# Mutating a nanobody against a RelE/ParE family toxin

The surface covered by the nanobody combined an exposed loop bearing aspartates, an arginine and a proline, a largely nonpolar patch over neighbouring strands, and helical edges with further arginines. It belonged to a bacterial RelE/ParE family toxin of a type II toxin-antitoxin system. All structures and binding effects described here were computed rather than measured.

Target sequence: MGRKVVFRAAAERDLAKLYKDIKESRGEPTVAINYIRRIRSFCEGFAEFPERGMKRDDIRPGLRIIGFERRVAIAFTFDEERVRIGRIFYGGQDYEALLGARE

Starting nanobody sequence: EVQLLESGGGEVQPGGSLRLSCAASGSIISLYDMSWYRQAPGKQREWVSTIFSSGNIRYAESVKGRFTISRDNAKNTLYLQMSSLRAEDTAVYYCARFDNSDDYWGPDGNYWGQGTLVTVKP

Predicted complex (target, then binder):
Amino acid sequence: MGRKVVFRAAAERDLAKLYKDIKESRGEPTVAINYIRRIRSFCEGFAEFPERGMKRDDIRPGLRIIGFERRVAIAFTFDEERVRIGRIFYGGQDYEALLGARE
Amino acid sequence: EVQLLESGGGEVQPGGSLRLSCAASGSIISLYDMSWYRQAPGKQREWVSTIFSSGNIRYAESVKGRFTISRDNAKNTLYLQMSSLRAEDTAVYYCARFDNSDDYWGPDGNYWGQGTLVTVKP
């Protein structure tokens, strides 16, 4: 049985910022919204097969990172009931530093 | 102030056993995800095991079947029972606390001990 995919508040804020950045840089709201929709749809696919991406327990327990179209990194965890999308990073962000991988 | 203090490290022969302890203060460890990590000289920090606030437990494949993580909530202390030790287990072992409710997953909510050295003689 598939797990429920949930986006945490920080991931929703990440998506909103990404939408604004794409819209402002491209001047095309339709391009921006369709990109966000594709990211959400990609994440919904984790419901059936959440064991994806690179295990990054070295950063924090249970963390997985998966790329989307070489420009987006998605940080998530999962358990028996849920997949939790915790953060969504766009290209150029140092997500390892933002997640505390360096001390 | 949250403080984590590891103890129990030392020298041991291959095949031997040690029990590490992490005494916590300033925080009730049963409310958080508690982990052991280790770092050998010149190598990247490696995850060893986690006991989640839920009580669920996970181990790195390299230690599964040999190490047991546990906690004593009355003593607010995390343990790692290590057995069948090998040379590659030589490292400084660290206790860490992670807040699974942390919305940003940033480093500010994570706490680390100073480490305790485990040496498995060749």

Numbering runs sequentially along each chain and follows no antibody scheme. In the starting model, the binder's framework residues Y37, R45 and W47 met target D57 and D58. Among its complementarity-determining regions (CDRs), CDR2 reached target D57 and P61, while CDR3 stretched from target R8 across the strands to G100. Each variant was made from and compared with the current lead, the best design so far, initially this starting nanobody.

## S101F and D102N

S101F and D102N in the binder's CDR3 greatly weakened predicted binding. The backbone of S101 had hydrogen-bonded to target R8, and D102 had grazed target R8 and R60. Adding a bulky ring and removing a negative charge may both have suited these arginines poorly, but the variant could not be placed reliably on the target. The lead was unchanged.

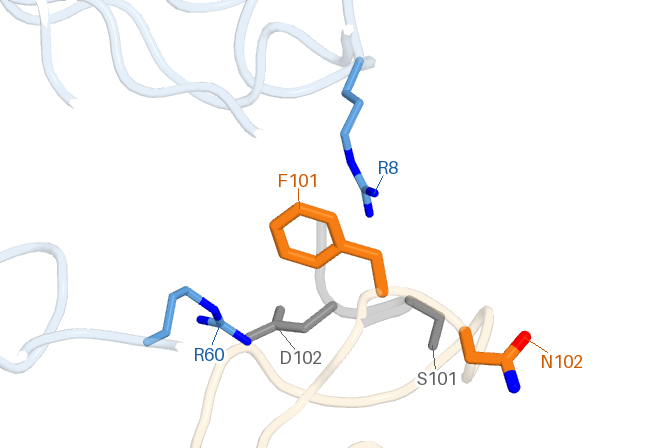
S101F and D102N laid onto the earlier pose, with old side chains in gray, new ones in orange and target R8 and R60 in blue. Here and below, any dashes link polar atoms that lie close in one sampled model; the text counts only contacts that most of the models share.

## Y104L and W105G

With Y104L and W105G in CDR3, the binder was predicted to hold the target far less firmly. Y104 had made a backbone hydrogen bond to target R87, while W105 had nestled among target R60, L63, A75, F76, T77, G86 and L99. No dependable complex emerged, and both mutations were dropped. Glycine probably left the tryptophan's site empty, although the leucine may also have mattered.

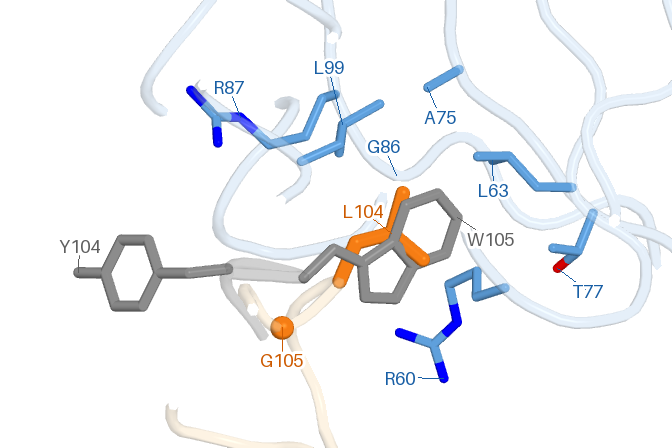
Y104L and W105G with target R60, L63, A75, T77, G86, R87 and L99.

## F52L and F98L

Predicted binding after F52L in CDR2 and F98L in CDR3 deteriorated sharply. Both phenylalanines had rested against target P61, and F98 also against R60. Flat aromatic faces pair well with proline rings, a fit that the smaller, branched leucine may have failed to reproduce. The variant's position on the target was uncertain, and the lead stood.

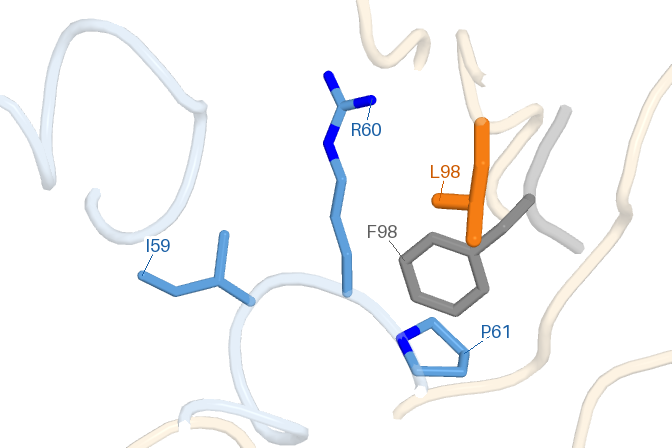
F98L beside target I59, R60 and P61.

## S35G and R58K

Relative to the current lead, the variant with S35G in CDR1 and R58K in CDR2 greatly reduced computed binding. S35 had lain at the edge of target P61, and R58 had formed a salt bridge with target D57. Lysine kept the charge but lacked arginine's forked hydrogen-bonding group, and glycine may have loosened the backbone. Without a trustworthy model of the complex, these remained possibilities. Neither mutation was kept.

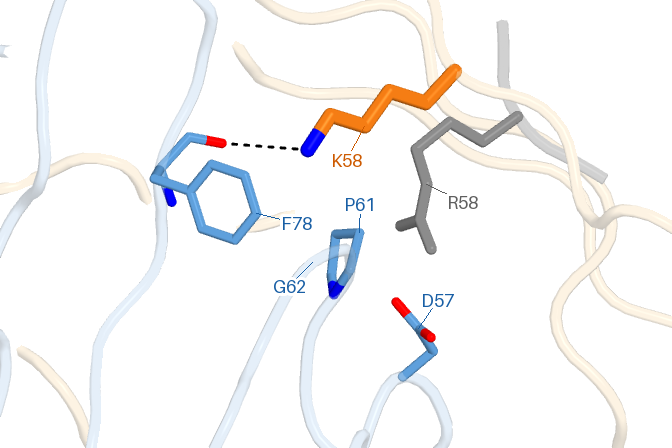
R58K with target D57, P61, G62 and F78.

## T50K and F52M

T50K and F52M in the binder's CDR2 severely weakened modelled binding. Both original residues had leaned on target P61, whereas the variant found no well-defined placement. A charged lysine beside a nonpolar proline, or a flexible methionine in place of a ring, could have spoiled that fit. The pair was discarded.

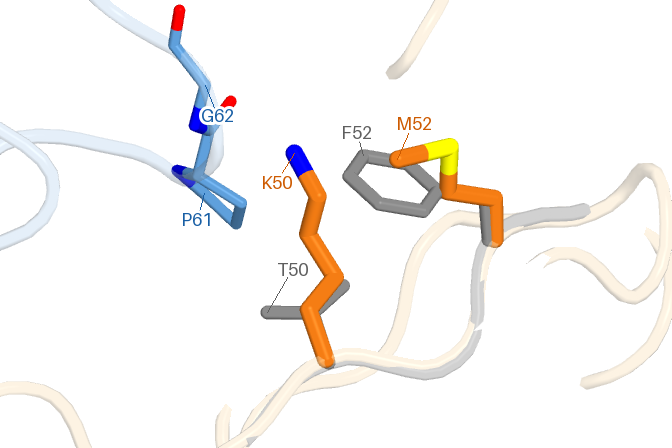
T50K and F52M laid onto the earlier pose near target P61 and G62.

## S35R and D103S

With S35R in CDR1 and D103S in CDR3, the binder was expected to hold the target much less firmly. D103 had sat against target A9 and A10, hydrogen-bonded to the A10 backbone and formed a salt bridge with R13. Serine could not supply that charge, and arginine at binder position 35 may have crowded target P61. The new contacts were unresolved, and the lead stayed.

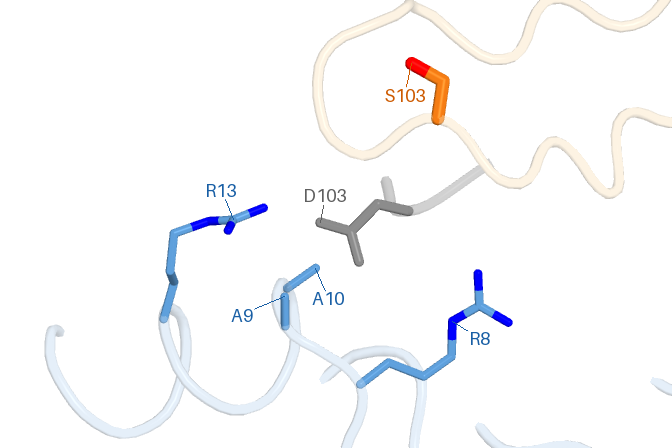
D103S laid onto the earlier pose near target R8, A9, A10 and R13.

## S35R and D103R

Computed binding after S35R and D103R deteriorated steeply. Here the binder's salt-bridge partner for target R13 became positive, inviting repulsion, and no reliable complex was found. Because this variant shared S35R with the previous one, neither isolated the cost of losing D103. It too was set aside.

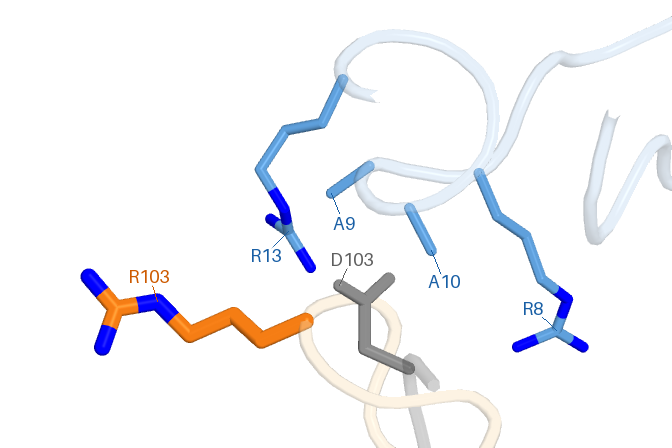
D103R with target R8, A9, A10 and R13.

## R58K and G106I

The effect of R58K with G106I was a large reduction in predicted binding. Binder R58 had paired with target D57, while G106 in CDR3 had only brushed target R60 and L98. A branched isoleucine directly after W105 may have restricted the loop's shape, but the variant's placement was too uncertain to tell. Neither mutation advanced.

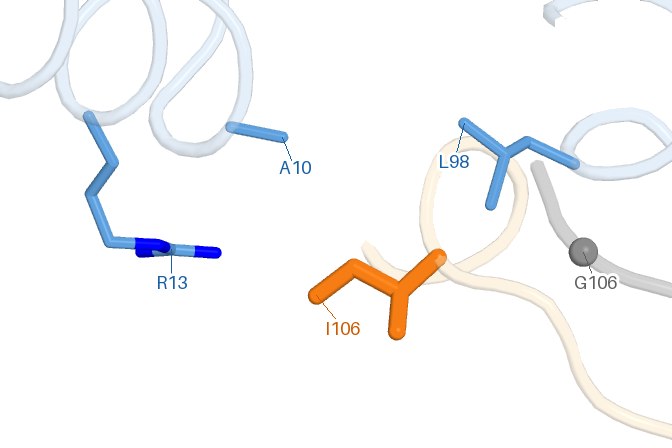
G106I laid onto the earlier pose near target A10, R13 and L98.

## S101F

S101F alone in the binder's CDR3 weakened predicted binding, though less than it had together with D102N. The serine's hydrogen bond to target R8 had used its backbone, which phenylalanine also has, so that contact did not readily explain the loss. The variant gave no dependable complex and was dropped.

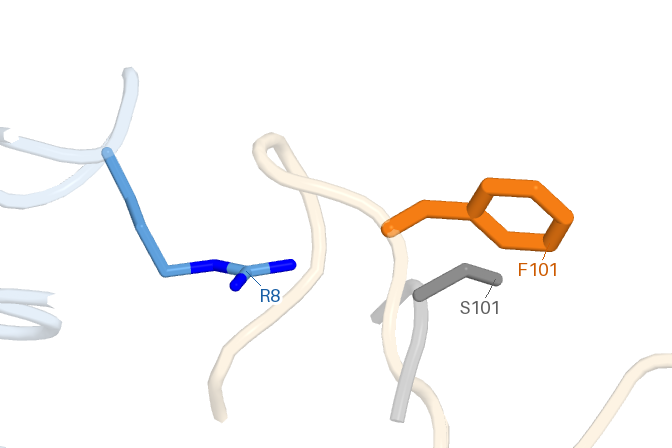
S101F beside target R8.

## S35Q and N100D

With S35Q in CDR1 and N100D in CDR3, the modelled binder held the target far less firmly. S35 had made glancing contact with target P61, and the N100 backbone had hydrogen-bonded to target R8. One mutation added bulk and the other charge, but with no settled arrangement this variant alone could not separate their effects. The lead was retained.

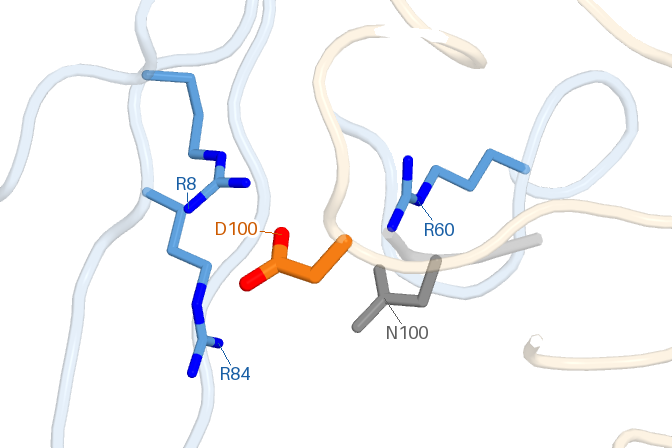
N100D with target R8, R60 and R84.

## R58K and N100E

Predicted binding after R58K and N100E deteriorated. The pair altered the binder's salt-bridge partner for target D57 and its backbone partner for target R8, and the new contacts could not be established. Glutamate seemed chemically suited to a nearby arginine, but its length or the accompanying lysine may have offset any benefit. Both were left behind.

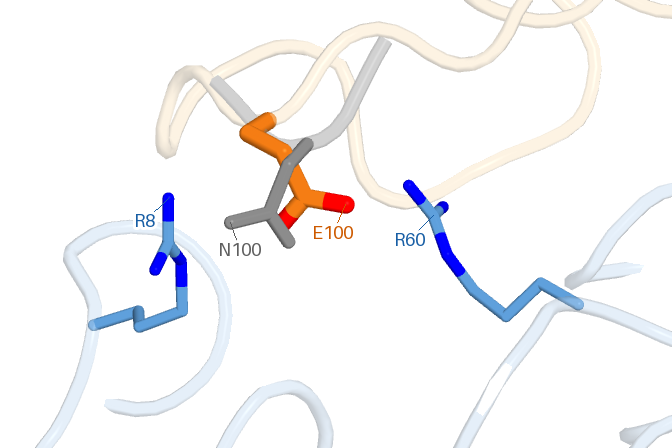
N100E near target R8 and R60.

## N100D

Relative to the current lead, N100D alone improved predicted binding. Binder D100 kept the backbone hydrogen bond to target R8 and added salt bridges with R8 and R84. Aspartate nearly matches asparagine in shape, so it probably supplied a complementary charge with little disturbance. Elsewhere, binder Y104 gained contact with target A10 and W105 with target R8, while binder R58 lost its bridge to D57 and D99 its backbone bond to R60.

This variant became the current lead. It also pointed to S35Q as the damaging member of the earlier pair.

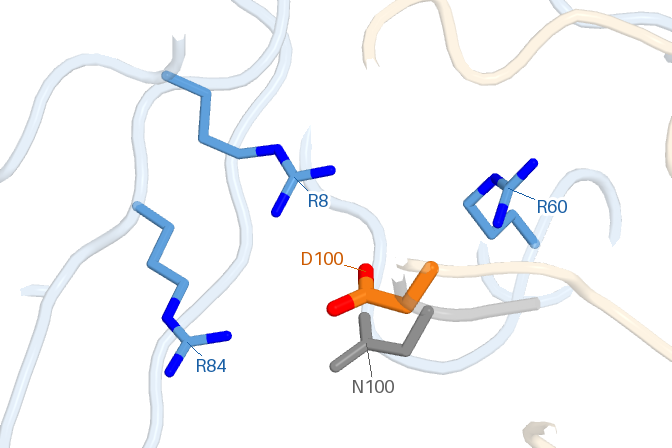
N100D among target R8, R60 and R84.

## T50M and P107I

T50M in the binder's CDR2 and P107I in its CDR3 greatly weakened computed binding. T50 had lain against target P61, and P107 against target G100. Methionine may have been too long, or losing proline may have relaxed a useful bend in CDR3. The variant could not be positioned with confidence, and the N100D lead stood.

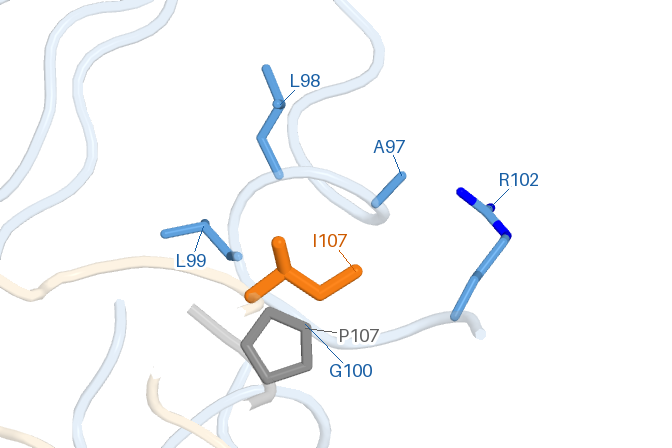
P107I with target A97, L98, L99, G100 and R102.

## L31K and N110Q

With L31K in CDR1 and N110Q in CDR3, the binder was predicted to hold the target more firmly. Position 31 made no lasting target contact before or after. N110 had only skimmed target R60 and L99, whereas the longer Q110 hydrogen-bonded to the backbone of target G100. That extra reach plausibly helped, although neither mutation was tested alone.

Binder D99 regained its bond to target R60, and D102 traded a backbone bond to target R8 for a salt bridge with it and a hydrogen bond to the A9 backbone. Binder Y104 lost contacts with target A10 and R13. Both mutations joined N100D in the current lead.

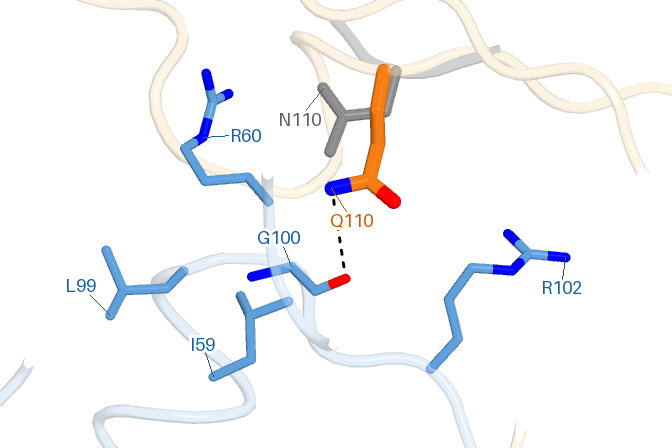
N110Q with target I59, R60, L99, G100 and R102.

## D100M and W105K

Modelled binding after D100M and W105K in CDR3 deteriorated sharply, and the binder adopted a different orientation. D100 had bridged target R8 and R84, but M100 merely grazed target Y19 and K23. K105 found no steady partner, whereas tryptophan had filled the site around target L63, A75 and L99. Removing a complementary charge while offering lysine to a largely nonpolar site probably undermined the original arrangement. The lead was unchanged.

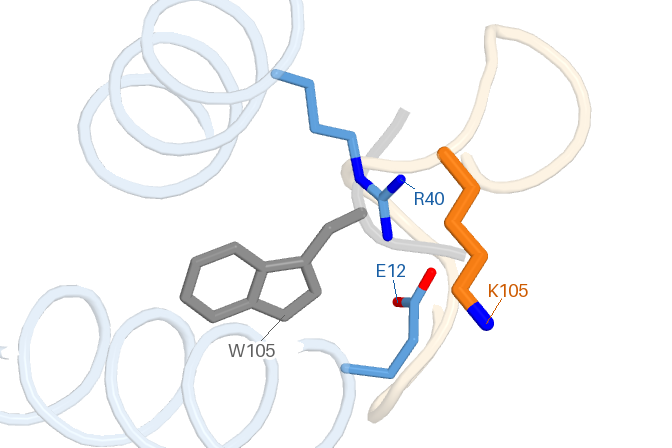
W105K, with the old binder laid onto the new pose and target E12 and R40 drawn.

## N56R and D108E

The effect of N56R in CDR2 with D108E in CDR3 was to improve predicted binding. Neither original residue had steadily contacted the target. R56 now just reached target D79, suggesting a weak attraction between opposite charges, while E108 remained unengaged.

Binder Y104 recovered its contacts with target A10 and R13, and D102 its backbone bond to target R8. However, binder D100 and D102 lost their salt bridges with R8, and D102 its bond to A9. These mixed changes did not clearly explain the gain. Both mutations were carried into the current lead.

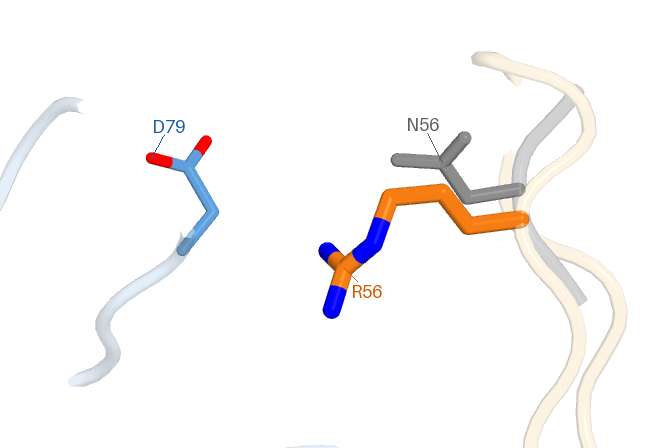
N56R near target D79.

## F98Y

F98Y in the binder's CDR3 drastically weakened predicted binding. F98 had pressed against target R60 and P61, and adding only a hydroxyl left no reliable complex. The site probably lacked room or a hydrogen-bonding partner for that polar group, so the lead kept phenylalanine.

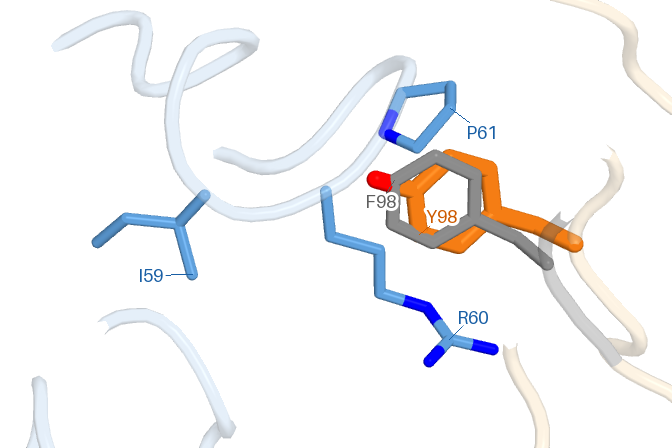
F98Y beside target I59, R60 and P61.

## S101H and W105M

With S101H and W105M in CDR3, the binder was computed to hold the target much less firmly. H101, like the lead's serine, only brushed target R8. M105 still reached target R60, G86 and L99, but lost the tryptophan's contacts with R8, L63, A75, F76 and T77 and its backbone bond to R60.

Binder D100 and D102 gained salt bridges with target R8, while D100 lost its bridge to target R84 and binder R45 its contact with target R102. Incomplete filling of the tryptophan's site was the likeliest cause, though it was not isolated. Neither mutation was kept.

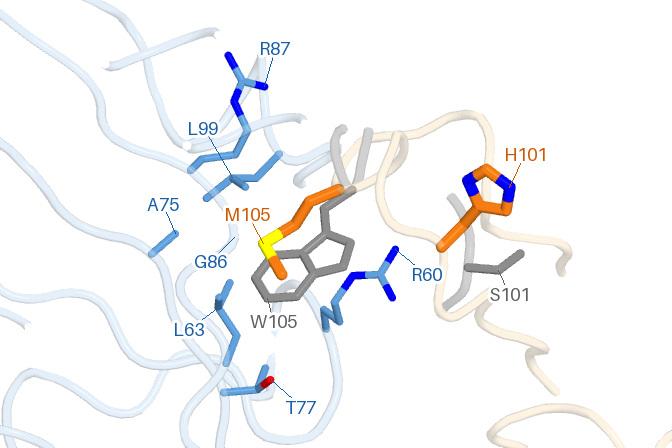
S101H and W105M with target R60, L63, A75, T77, G86, R87 and L99.

## The final design: L31K, N56R, N100D, D108E and N110Q

The best design overall was the lead established by N56R and D108E. Its predicted binding was far better than the starting nanobody's, and its interface was modelled with confidence.

Final sequence: EVQLLESGGGEVQPGGSLRLSCAASGSIISKYDMSWYRQAPGKQREWVSTIFSSGRIRYAESVKGRFTISRDNAKNTLYLQMSSLRAEDTAVYYCARFDDSDDYWGPEGQYWGQGTLVTVKP

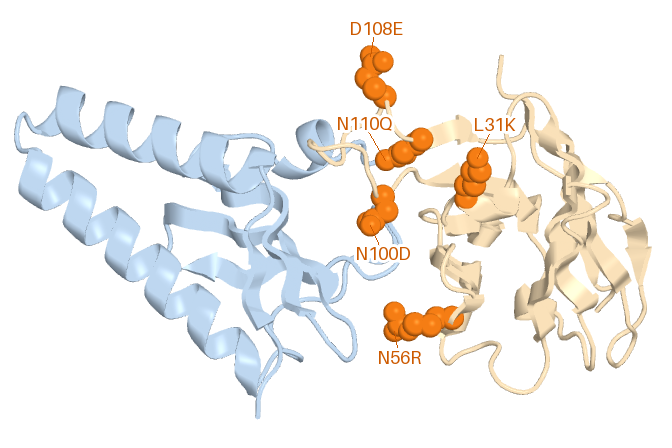
The whole final complex, with the target in pale blue, the binder in pale orange and side chains that differ from the start as orange spheres.

## What the target wanted from a binder

The predictions favored a large aromatic side chain at binder position 105, where tryptophan spanned the site from target R60 across the strands to L99. Around target P61, they favored binder F98, F52 and a compact T50, with a small serine at position 35. Binder Y37, W47 and R58 engaged target D57, although the framework residues were never varied and R58 was never changed alone.

Toward the target's arginines, the predictions favored short acidic side chains, with binder D100 facing R84 and D103 facing R13. Binder Y104 lay against target A10 and R87, while P107 and the long amide of Q110 met the target around G100.

The clearest changes to avoid, each tested singly, were an added hydroxyl at binder position 98 and a phenylalanine at 101. Paired mutations also argued against shrinking or charging W105, enlarging S35 or T50, removing the charge of D103, and replacing G106 or P107. Every predicted gain left the aromatic core intact and placed polar or charged side chains around it.